User: I'm looking at a 64-residue minibinder against adenosylcobinamide kinase from an uncultured Clostridium species; the target sequence may be only one domain of the protein.
Target sequence: MILITGGAFQGKRTYAMEHFQLTADDFVNGADCAEADLFQAKAVTDFQEYVRRVLKEGGDASTLAETLYTENPDILVITNELGSGVIPADPFDRQWREASGRAACDLAKYAVEVYRVVCGIGTVIKE
Starting design: HLSPDDKAIKTILEGMLAELVEEAKASGEYEEAIIILEEVKEFYKEYGVDAEKTIKEFKEELNN

The two are predicted to dock like this:
Amino acid sequence: MILITGGAFQGKRTYAMEHFQLTADDFVNGADCAEADLFQAKAVTDFQEYVRRVLKEGGDASTLAETLYTENPDILVITNELGSGVIPADPFDRQWREASGRAACDLAKYAVEVYRVVCGIGTVIKE
Amino acid sequence: HLSPDDKAIKTILEGMLAELVEEAKASGEYEEAIIILEEVKEFYKEYGVDAEKTIKEFKEELNN
């Protein structure tokens, strides 16, 4: 498992494609992928949106990282550091921000490599 | 001492905290930022990230 984290619009997907020789077709999107697609994909982008969908369905977000690692241990995961320039007033959006942060930390435990991307520049934070 | 996994998690949490601080300063929404930090402060503390200091600073901004 490889984790790529950073703020929105920092160039995480482009960095992953260039650094790991991935193409656009290698990615599923967390916002709209089926769970079965996630377990077979080479990479997932916007994993924080998958967390949001699980929470909206009343599911348990605390096990997502472990389940993903168990079913697809070689996946490259791209997730946002949730900070879109607006602090959420909605209690659900605060729950989502917390759950996404916890999921990113859990993924970092399973990942063999962790990168943080800022303005298209990747920094290795675990290897 | 933190393990290599814990150091990576600490870095992620520090990044998330820094983004929240910038969002709060830009919007002036310190009350909402405090609510978020109060919910996660014990988790951050497990990895050596001091959310309590930031909460105190935001409360001081509200009093100005």
């Amino acid at each position: 498992m490889i984790l790529i984290t950073g703020g929105a619009f920092q160039g995480k997907r482009t960095y992953a494609m260039e650094h790991f020789q991935l193409t656009a077709d290698d990615f599923v999107n967390g916002a709209d992928c089926a769970e079965a697609d996630l377990f077979q994909a080479k990479a997932v982008t916007d994993f924080q949106e998958y967390v949001r969908r699980v929470l909206k369905e009343g599911g348990d977000a605390s096990t997502l990282a472990e389940t993903l690692y168990t079913e697809n241990p070689d996946i490259l995961v791209i997730t946002n550091e949730l900070g879109s320039g607006v602090i959420p007033a909605d209690p659900f959006d605060r729950q989502w921000r917390e759950a996404s942060g916890r999921a990113a930390c859990d993924l970092a435990k399973y990942a063999v490599e962790v990168y943080r991307v800022v303005c298209g520049i990747g920094t290795v934070i675990k290897e | 001492h933190l393990s290599p996994d814990d150091k990576a998690i600490k870095t992620i949490l520090e990044g998330m905290l820094a983004e929240l601080v910038e969002e709060a300063k830009a919007s002036g929404e310190y009350e909402e930022a405090i609510i978020i930090l109060e919910e996660v402060k014990e988790f951050y503390k497990e990895y050596g990230v001091d959310a309590e200091k930031t909460i105190k600073e935001f409360k001081e901004e509200l009093n100005n």
How does the starting design sit on the target?

Advisor: It uses two helices. On helix 1, A8, I9, T11, I12, L13, M16, L20 and E23 face the target; on helix 2, I35, I36, E39, V40 and F43 do. Together they cover a target helix (R94 to K109), a loop (E81 to A89) and the edge of some strands, including I125 and K126. The middle is mostly greasy: L13 and F43 both touch the target's C105. Charge matters around it. The binder's D5 pairs with the target's K126 and E23 with R97, while E19 and E39 lie near the target's acidic E81 and E98. All of this, structures and outcomes alike, is computed by a prediction model rather than measured, so real binding may differ.

User: Take A8F and I35E together. A8 is on helix 1 against the target's K126, and I35 is on helix 2 against R94. What happens?

Advisor: The pair is predicted to be deleterious, so the starting design stays the best so far. The model no longer places either new side chain reliably, so there are no new contacts to compare. One possible reason is bulk at position 8, where a small alanine sat close to the target, but the two mutations are not separated here.

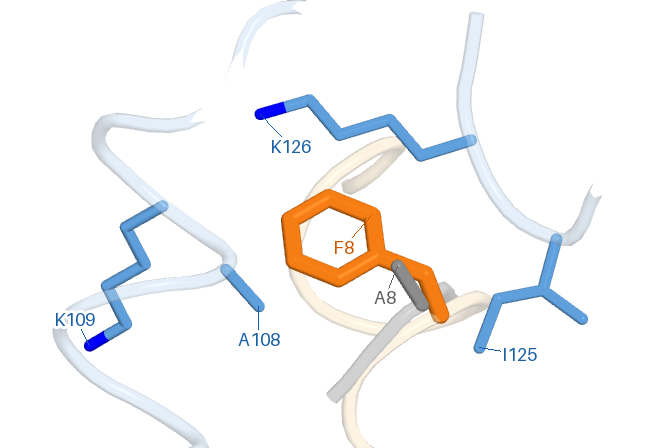
Close-up of A8F, with the old side chain gray, the new one orange and the target's A108, K109, I125 and K126 blue. These views use one predicted model apiece and draw its polar contacts as dashes; the discussion ignores those that don't recur across predictions.

User: Now E32F on the starting design. E32 is on helix 2, at the fringe of the target's loop near I87, P88 and A89.

Advisor: This mutation is predicted to be neutral, and it is not carried forward. E32 makes only marginal contact with the loop, whereas F32 rests properly against A89. A8 also shifts its contact from K126 to I125. The likely reading is that one more greasy contact at the rim adds little.

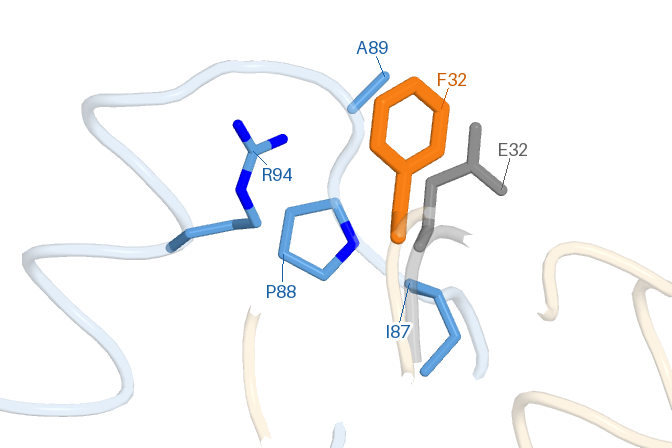
Close-up of E32F beside the target's I87, P88, A89 and R94.

User: What about F43L? F43 is on helix 2 and lies against the target's R102 and C105.

Advisor: The design is less likely to bind, by the model, and F43 stays. Leucine is still greasy, but it is smaller and has no aromatic ring, and the model finds no dependable position for it. A plausible inference is that this spot needs the size of the ring, though without a settled position the contacts cannot confirm it.

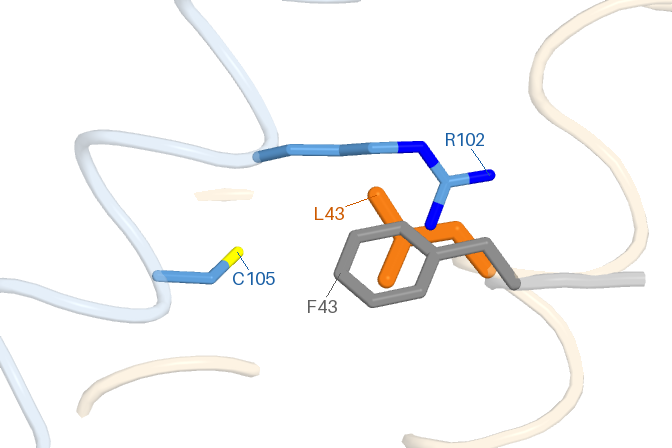
Close-up of F43L beside the target's R102 and C105.

User: Next, I36Y, also on helix 2. I36 touches P88, R94 and R97 of the target.

Advisor: A predicted gain, and I36Y becomes part of the best design so far. Y36 keeps all three of those contacts, adds one to E98, and its side chain hydrogen-bonds to the backbone of E98. Tyrosine is both aromatic and polar, which probably suits a place where a proline, two arginines and an exposed backbone meet. Some neighbours shift too: E23 gives up a hydrogen bond to the backbone of S84 and touches V86 instead.

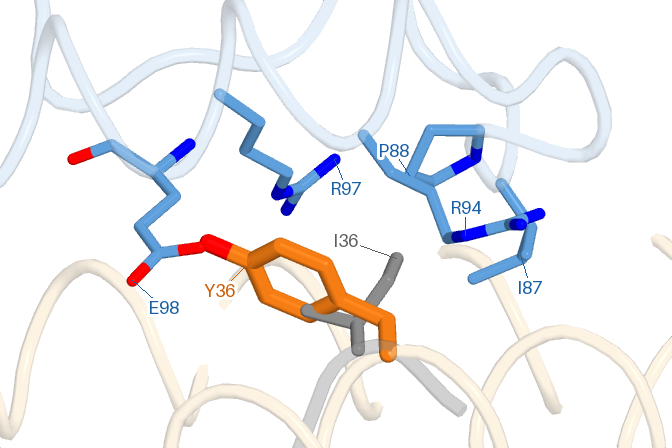
Close-up of I36Y beside the target's I87, P88, R94, R97 and E98.

User: With Y36 in place, consider I9F. I9 is on helix 1, against C105 and K109 of the target.

Advisor: It is predicted to be deleterious, so I9 remains. Taken alone, F9 looks fine, since it keeps both contacts and adds A108. The losses are elsewhere: Y36 no longer hydrogen-bonds to the backbone of E98, and F43 comes away from C105. Perhaps the larger ring shifts the binder slightly and costs helix 2 its better contacts.

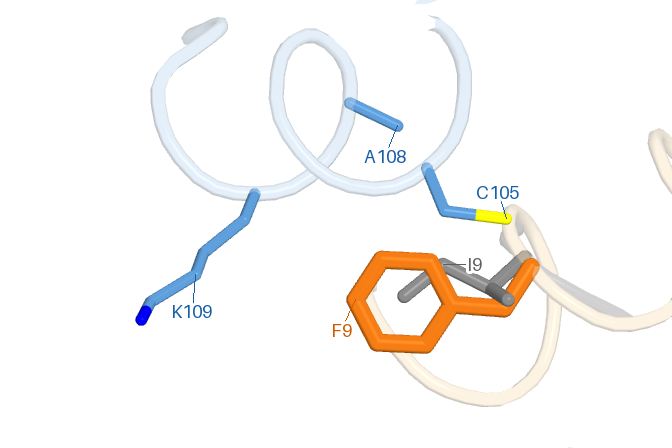
Close-up of I9F beside the target's C105, A108 and K109.

User: And E39Q? In the best design so far, E39 on helix 2 forms a salt bridge with the target's R94 but also lies close to the acidic E98.

Advisor: The model predicts a benefit, and E39Q is carried forward alongside I36Y. Q39 gives up the salt bridge, but its side chain hydrogen-bonds both to the backbone of R94 and to E98. The probable reason is charge: a neutral side chain is not repelled by E98 and can bond with it instead.

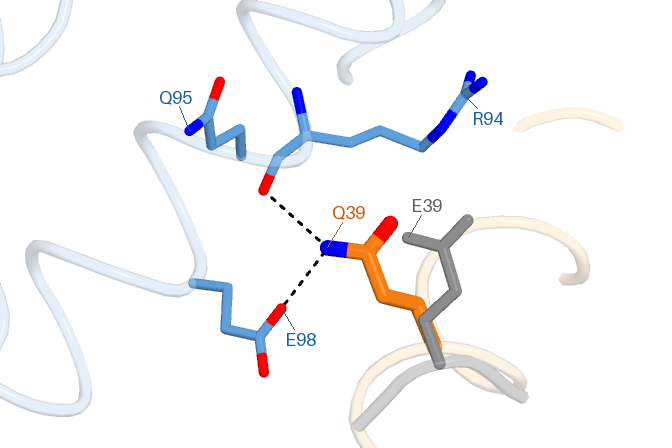
Close-up of E39Q beside the target's R94, Q95 and E98.

User: One position along is V40, which touches E98 of the target. What does V40H do?

Advisor: It brings a large predicted loss, and V40 is kept. H40 still touches E98, so the damage shows at its neighbour: Y36 loses both its contact with E98 and its hydrogen bond to that residue's backbone. E32 picks up a salt bridge with R94, which evidently does not make up for it. Histidine is bulkier and more polar than valine, and it may be crowding the area Y36 uses.

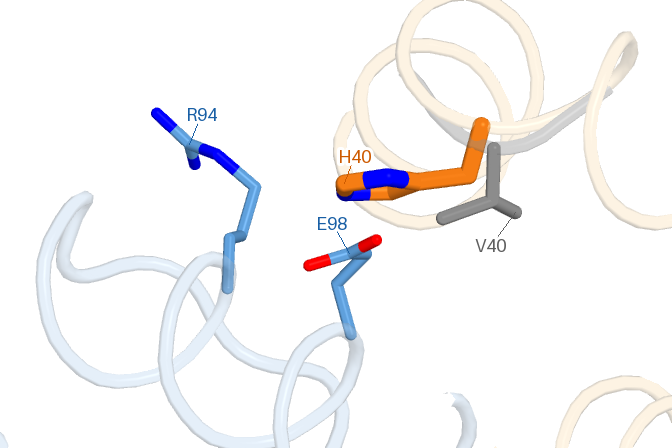
Close-up of V40H beside the target's R94 and E98.

User: Back to helix 1 for T11V. T11 lies against the target's I125.

Advisor: No real change is predicted, and T11 stays. V11 touches I125 just as T11 did, and no other contact moves. The two side chains are close in size, so a similar result is unsurprising.

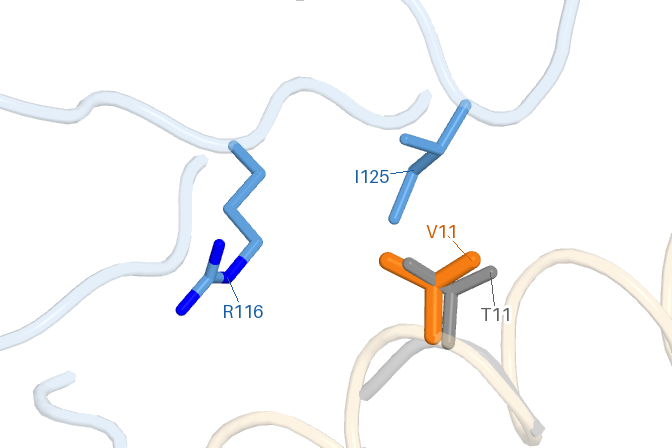
Close-up of T11V beside the target's R116 and I125.

User: Now two together: M16R on helix 1, where M16 touches E81 and G101 of the target, and I35F on helix 2, where I35 touches R94.

Advisor: The pair is predicted to be deleterious, and neither mutation is kept. The contacts do not explain why. R16 still touches E81 and G101 and adds a hydrogen bond to the backbone of R97, while F35 still touches R94. Nor can the result be pinned on one mutation rather than the other.

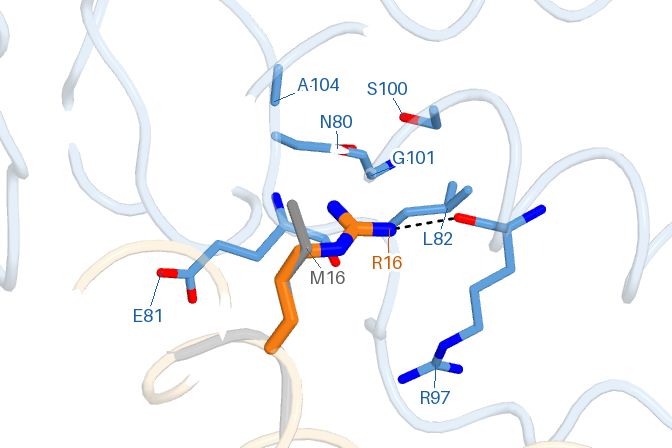
Close-up of M16R beside the target's N80, E81, L82, R97, S100, G101 and A104.

User: Another pair, both on helix 1: I9Q and E19N. I9 touches C105 and K109, while E19 touches L82 and lies close to the acidic E81.

Advisor: Together they are predicted to be beneficial, and both join the best design so far. Q9 keeps C105 and exchanges K109 for A108. N19 moves to G83 and no longer puts a negative charge beside E81. Removing that repulsion is a likely contributor, but the share of each mutation is unknown. The gain comes even though Y36 loses its contact with E98; its hydrogen bond to the backbone there remains.

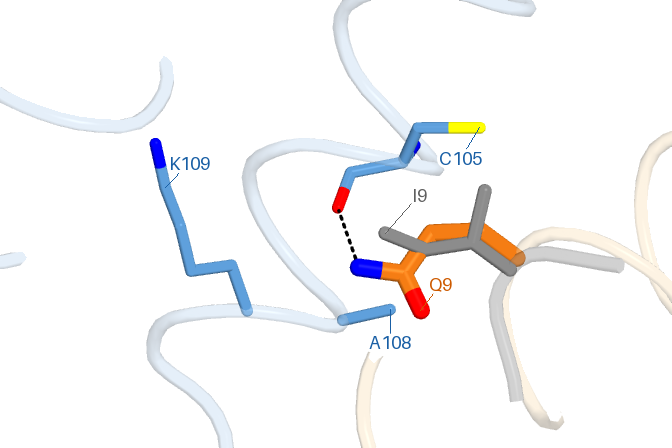
Close-up of I9Q beside the target's C105, A108 and K109.

User: What about A8F with M16H? In the best design so far, A8 touches V114 and I125 of the target, and M16 touches G101.

Advisor: This design is less likely to bind, by the model, so A8 and M16 stay. F8 keeps I125 but exchanges V114 for K126, and H16 leaves G101 for E81. Nearby, Q9 loses A108 and I12 loses T5. A larger side chain at position 8 could be disturbing its neighbours, but with two mutations made at once that remains a guess.

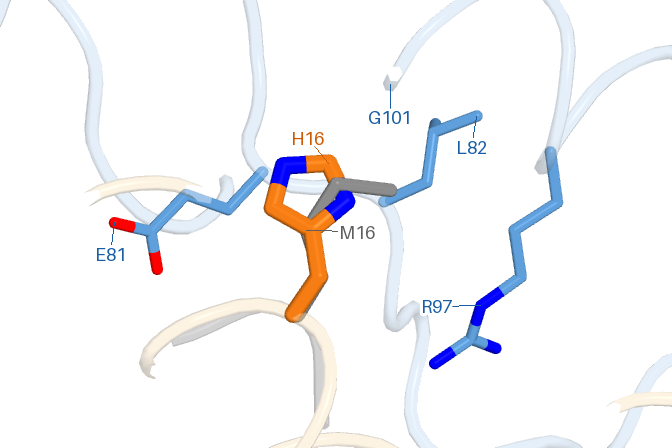
Close-up of M16H beside the target's E81, L82, R97 and G101.

User: Then G15P, in the middle of helix 1, where G15 comes only marginally near the target's E81 and R116.

Advisor: It is predicted to be neutral, and G15 is retained. P15 makes firmer contact with E81 and R116, while A8 loses I125, so the two may roughly cancel. Proline inside a helix usually calls for caution, and a neutral prediction does not remove that concern.

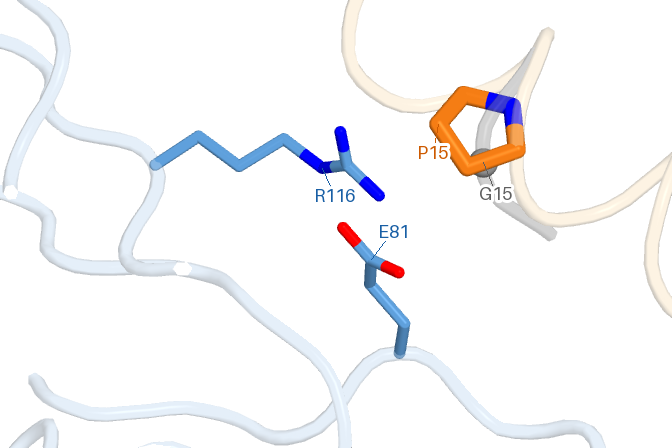
Close-up of G15P beside the target's E81 and R116.

User: D6E and A26K are both on helix 1, and neither residue has a lasting contact with the target. Does the pair matter?

Advisor: Yes, a gain is predicted, and both mutations are carried forward. E6 and K26 do not touch the target either, so direct contacts cannot explain it. Elsewhere, N19 gains a hydrogen bond to E81 and L20 reaches R97, while Q9 loses A108. Whether those shifts cause the gain, and which mutation matters, is unclear.

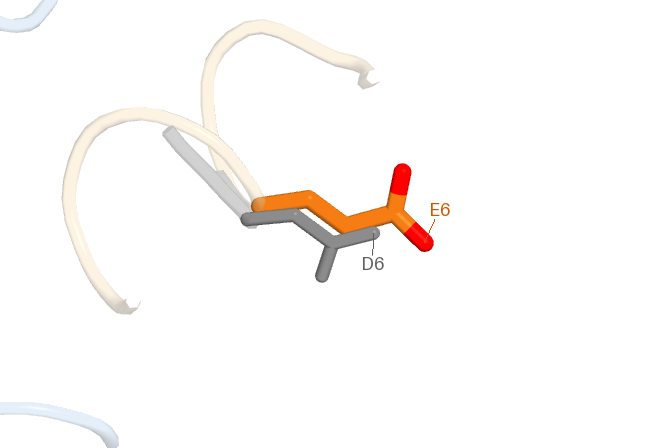
Close-up of D6E, with no target residue near enough to be drawn.

User: Next, Y36E and F43E on helix 2. Y36 touches P88, R94 and R97 and hydrogen-bonds to the backbone of E98; F43 touches G101, R102 and C105.

Advisor: The predicted loss is large, and both aromatics stay. The glutamates do find partners, E36 in a salt bridge with R97 and E43 in one with R102. But E36 loses P88 and the hydrogen bond at E98, and E43 loses G101 and C105 and sits near the acidic E98. It seems that the new charge pairs do not replace the broad aromatic contacts.

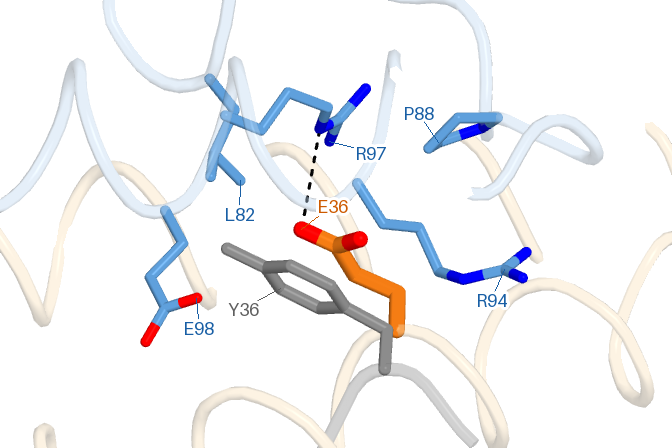
Close-up of Y36E beside the target's L82, P88, R94, R97 and E98.

User: And L13Y with E32Q? L13 on helix 1 touches C105, and E32 on helix 2 touches A89.

Advisor: Again a large predicted loss, so both original residues remain. Locally nothing seems wrong: Y13 keeps C105 and adds G101, and Q32 keeps A89 and adds I87. The cost appears at E23, which loses its salt bridge with R97 and its contact with I87, and at L20, which loses R97. The bulkier tyrosine may be pushing helix 1 out of place, though the pair leaves this unproven.

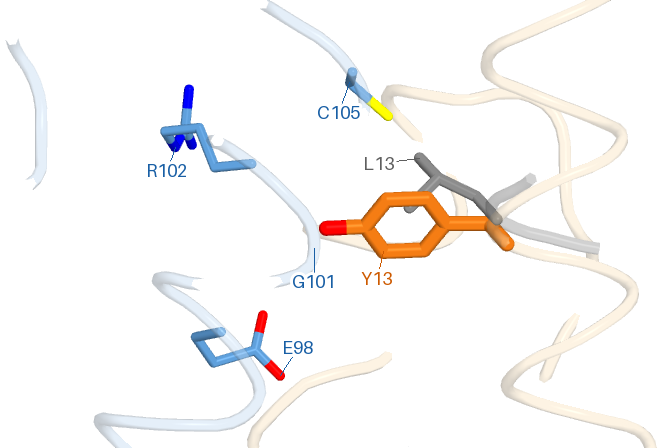
Close-up of L13Y beside the target's E98, G101, R102 and C105.

User: What about I12L and E23T, both on helix 1? I12 touches T5 and A104; E23 touches G85, V86 and I87 and forms a salt bridge with R97.

Advisor: The pair is predicted to be neutral, and the best design so far is unchanged. L12 keeps its contacts and adds I125. T23 loses the salt bridge, but its side chain hydrogen-bonds to the backbone of G83 and G85, and it still touches the same three loop residues. Those new bonds may offset the lost charge pair.

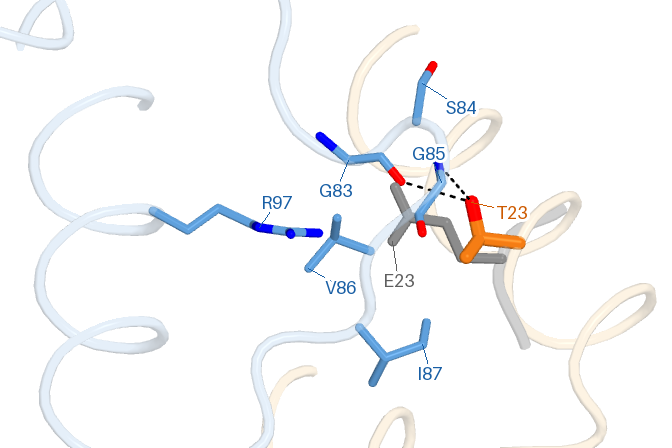
Close-up of E23T beside the target's G83, S84, G85, V86, I87 and R97.

User: So which design comes out on top overall?

Advisor: The one carrying I36Y, E39Q, I9Q, E19N, D6E and A26K. By the model, it is far more likely to bind than the starting design.
Final design: HLSPDEKAQKTILEGMLANLVEEAKKSGEYEEAIIYLEQVKEFYKEYGVDAEKTIKEFKEELNN

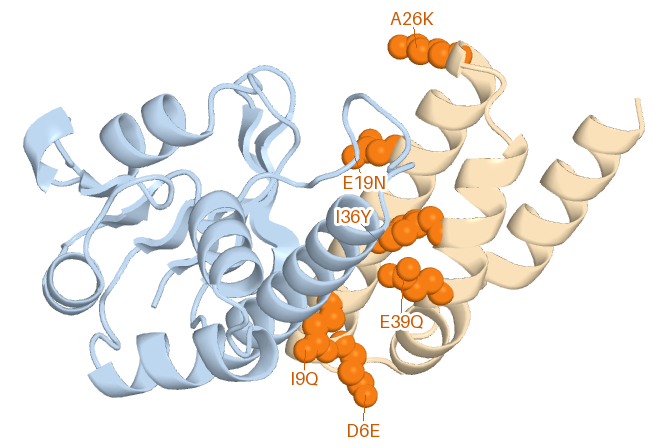
The whole final complex, with the target pale blue, the binder pale orange and the side chains that differ from the start shown as orange spheres.

User: What does this target want from a binder, then?

Advisor: The predictions favor a greasy, aromatic core with neutral polar groups near the target's acidic residues.

On helix 2, position 36 favors tyrosine, which covers P88, R94 and R97 and bonds to the backbone of E98. Position 43 favors phenylalanine against R102 and C105; leucine alone is predicted to be worse. Position 40 favors a compact, greasy valine over histidine. Position 39 favors neutral glutamine over glutamate, next to E98.

On helix 1, the evidence is less direct. Glutamine at 9 and asparagine at 19 arrive together in a predicted gain, while phenylalanine at 9 alone is predicted to hurt. Alanine at 8, leucine at 13, methionine at 16 and, on helix 2, isoleucine at 35 are best left alone: every replacement tried there belongs to a losing pair, so the blame is shared. Positions 11 and 15 look tolerant of the single changes tried, as does 32 of phenylalanine.

What to avoid is extra bulk where helix 1 lies close to the target, acidic side chains near E81 or E98, and trading the aromatics at 36 and 43 for charge. It also pays to check the neighbours: several mutations keep or add contacts at their own position and are still predicted to weaken the design.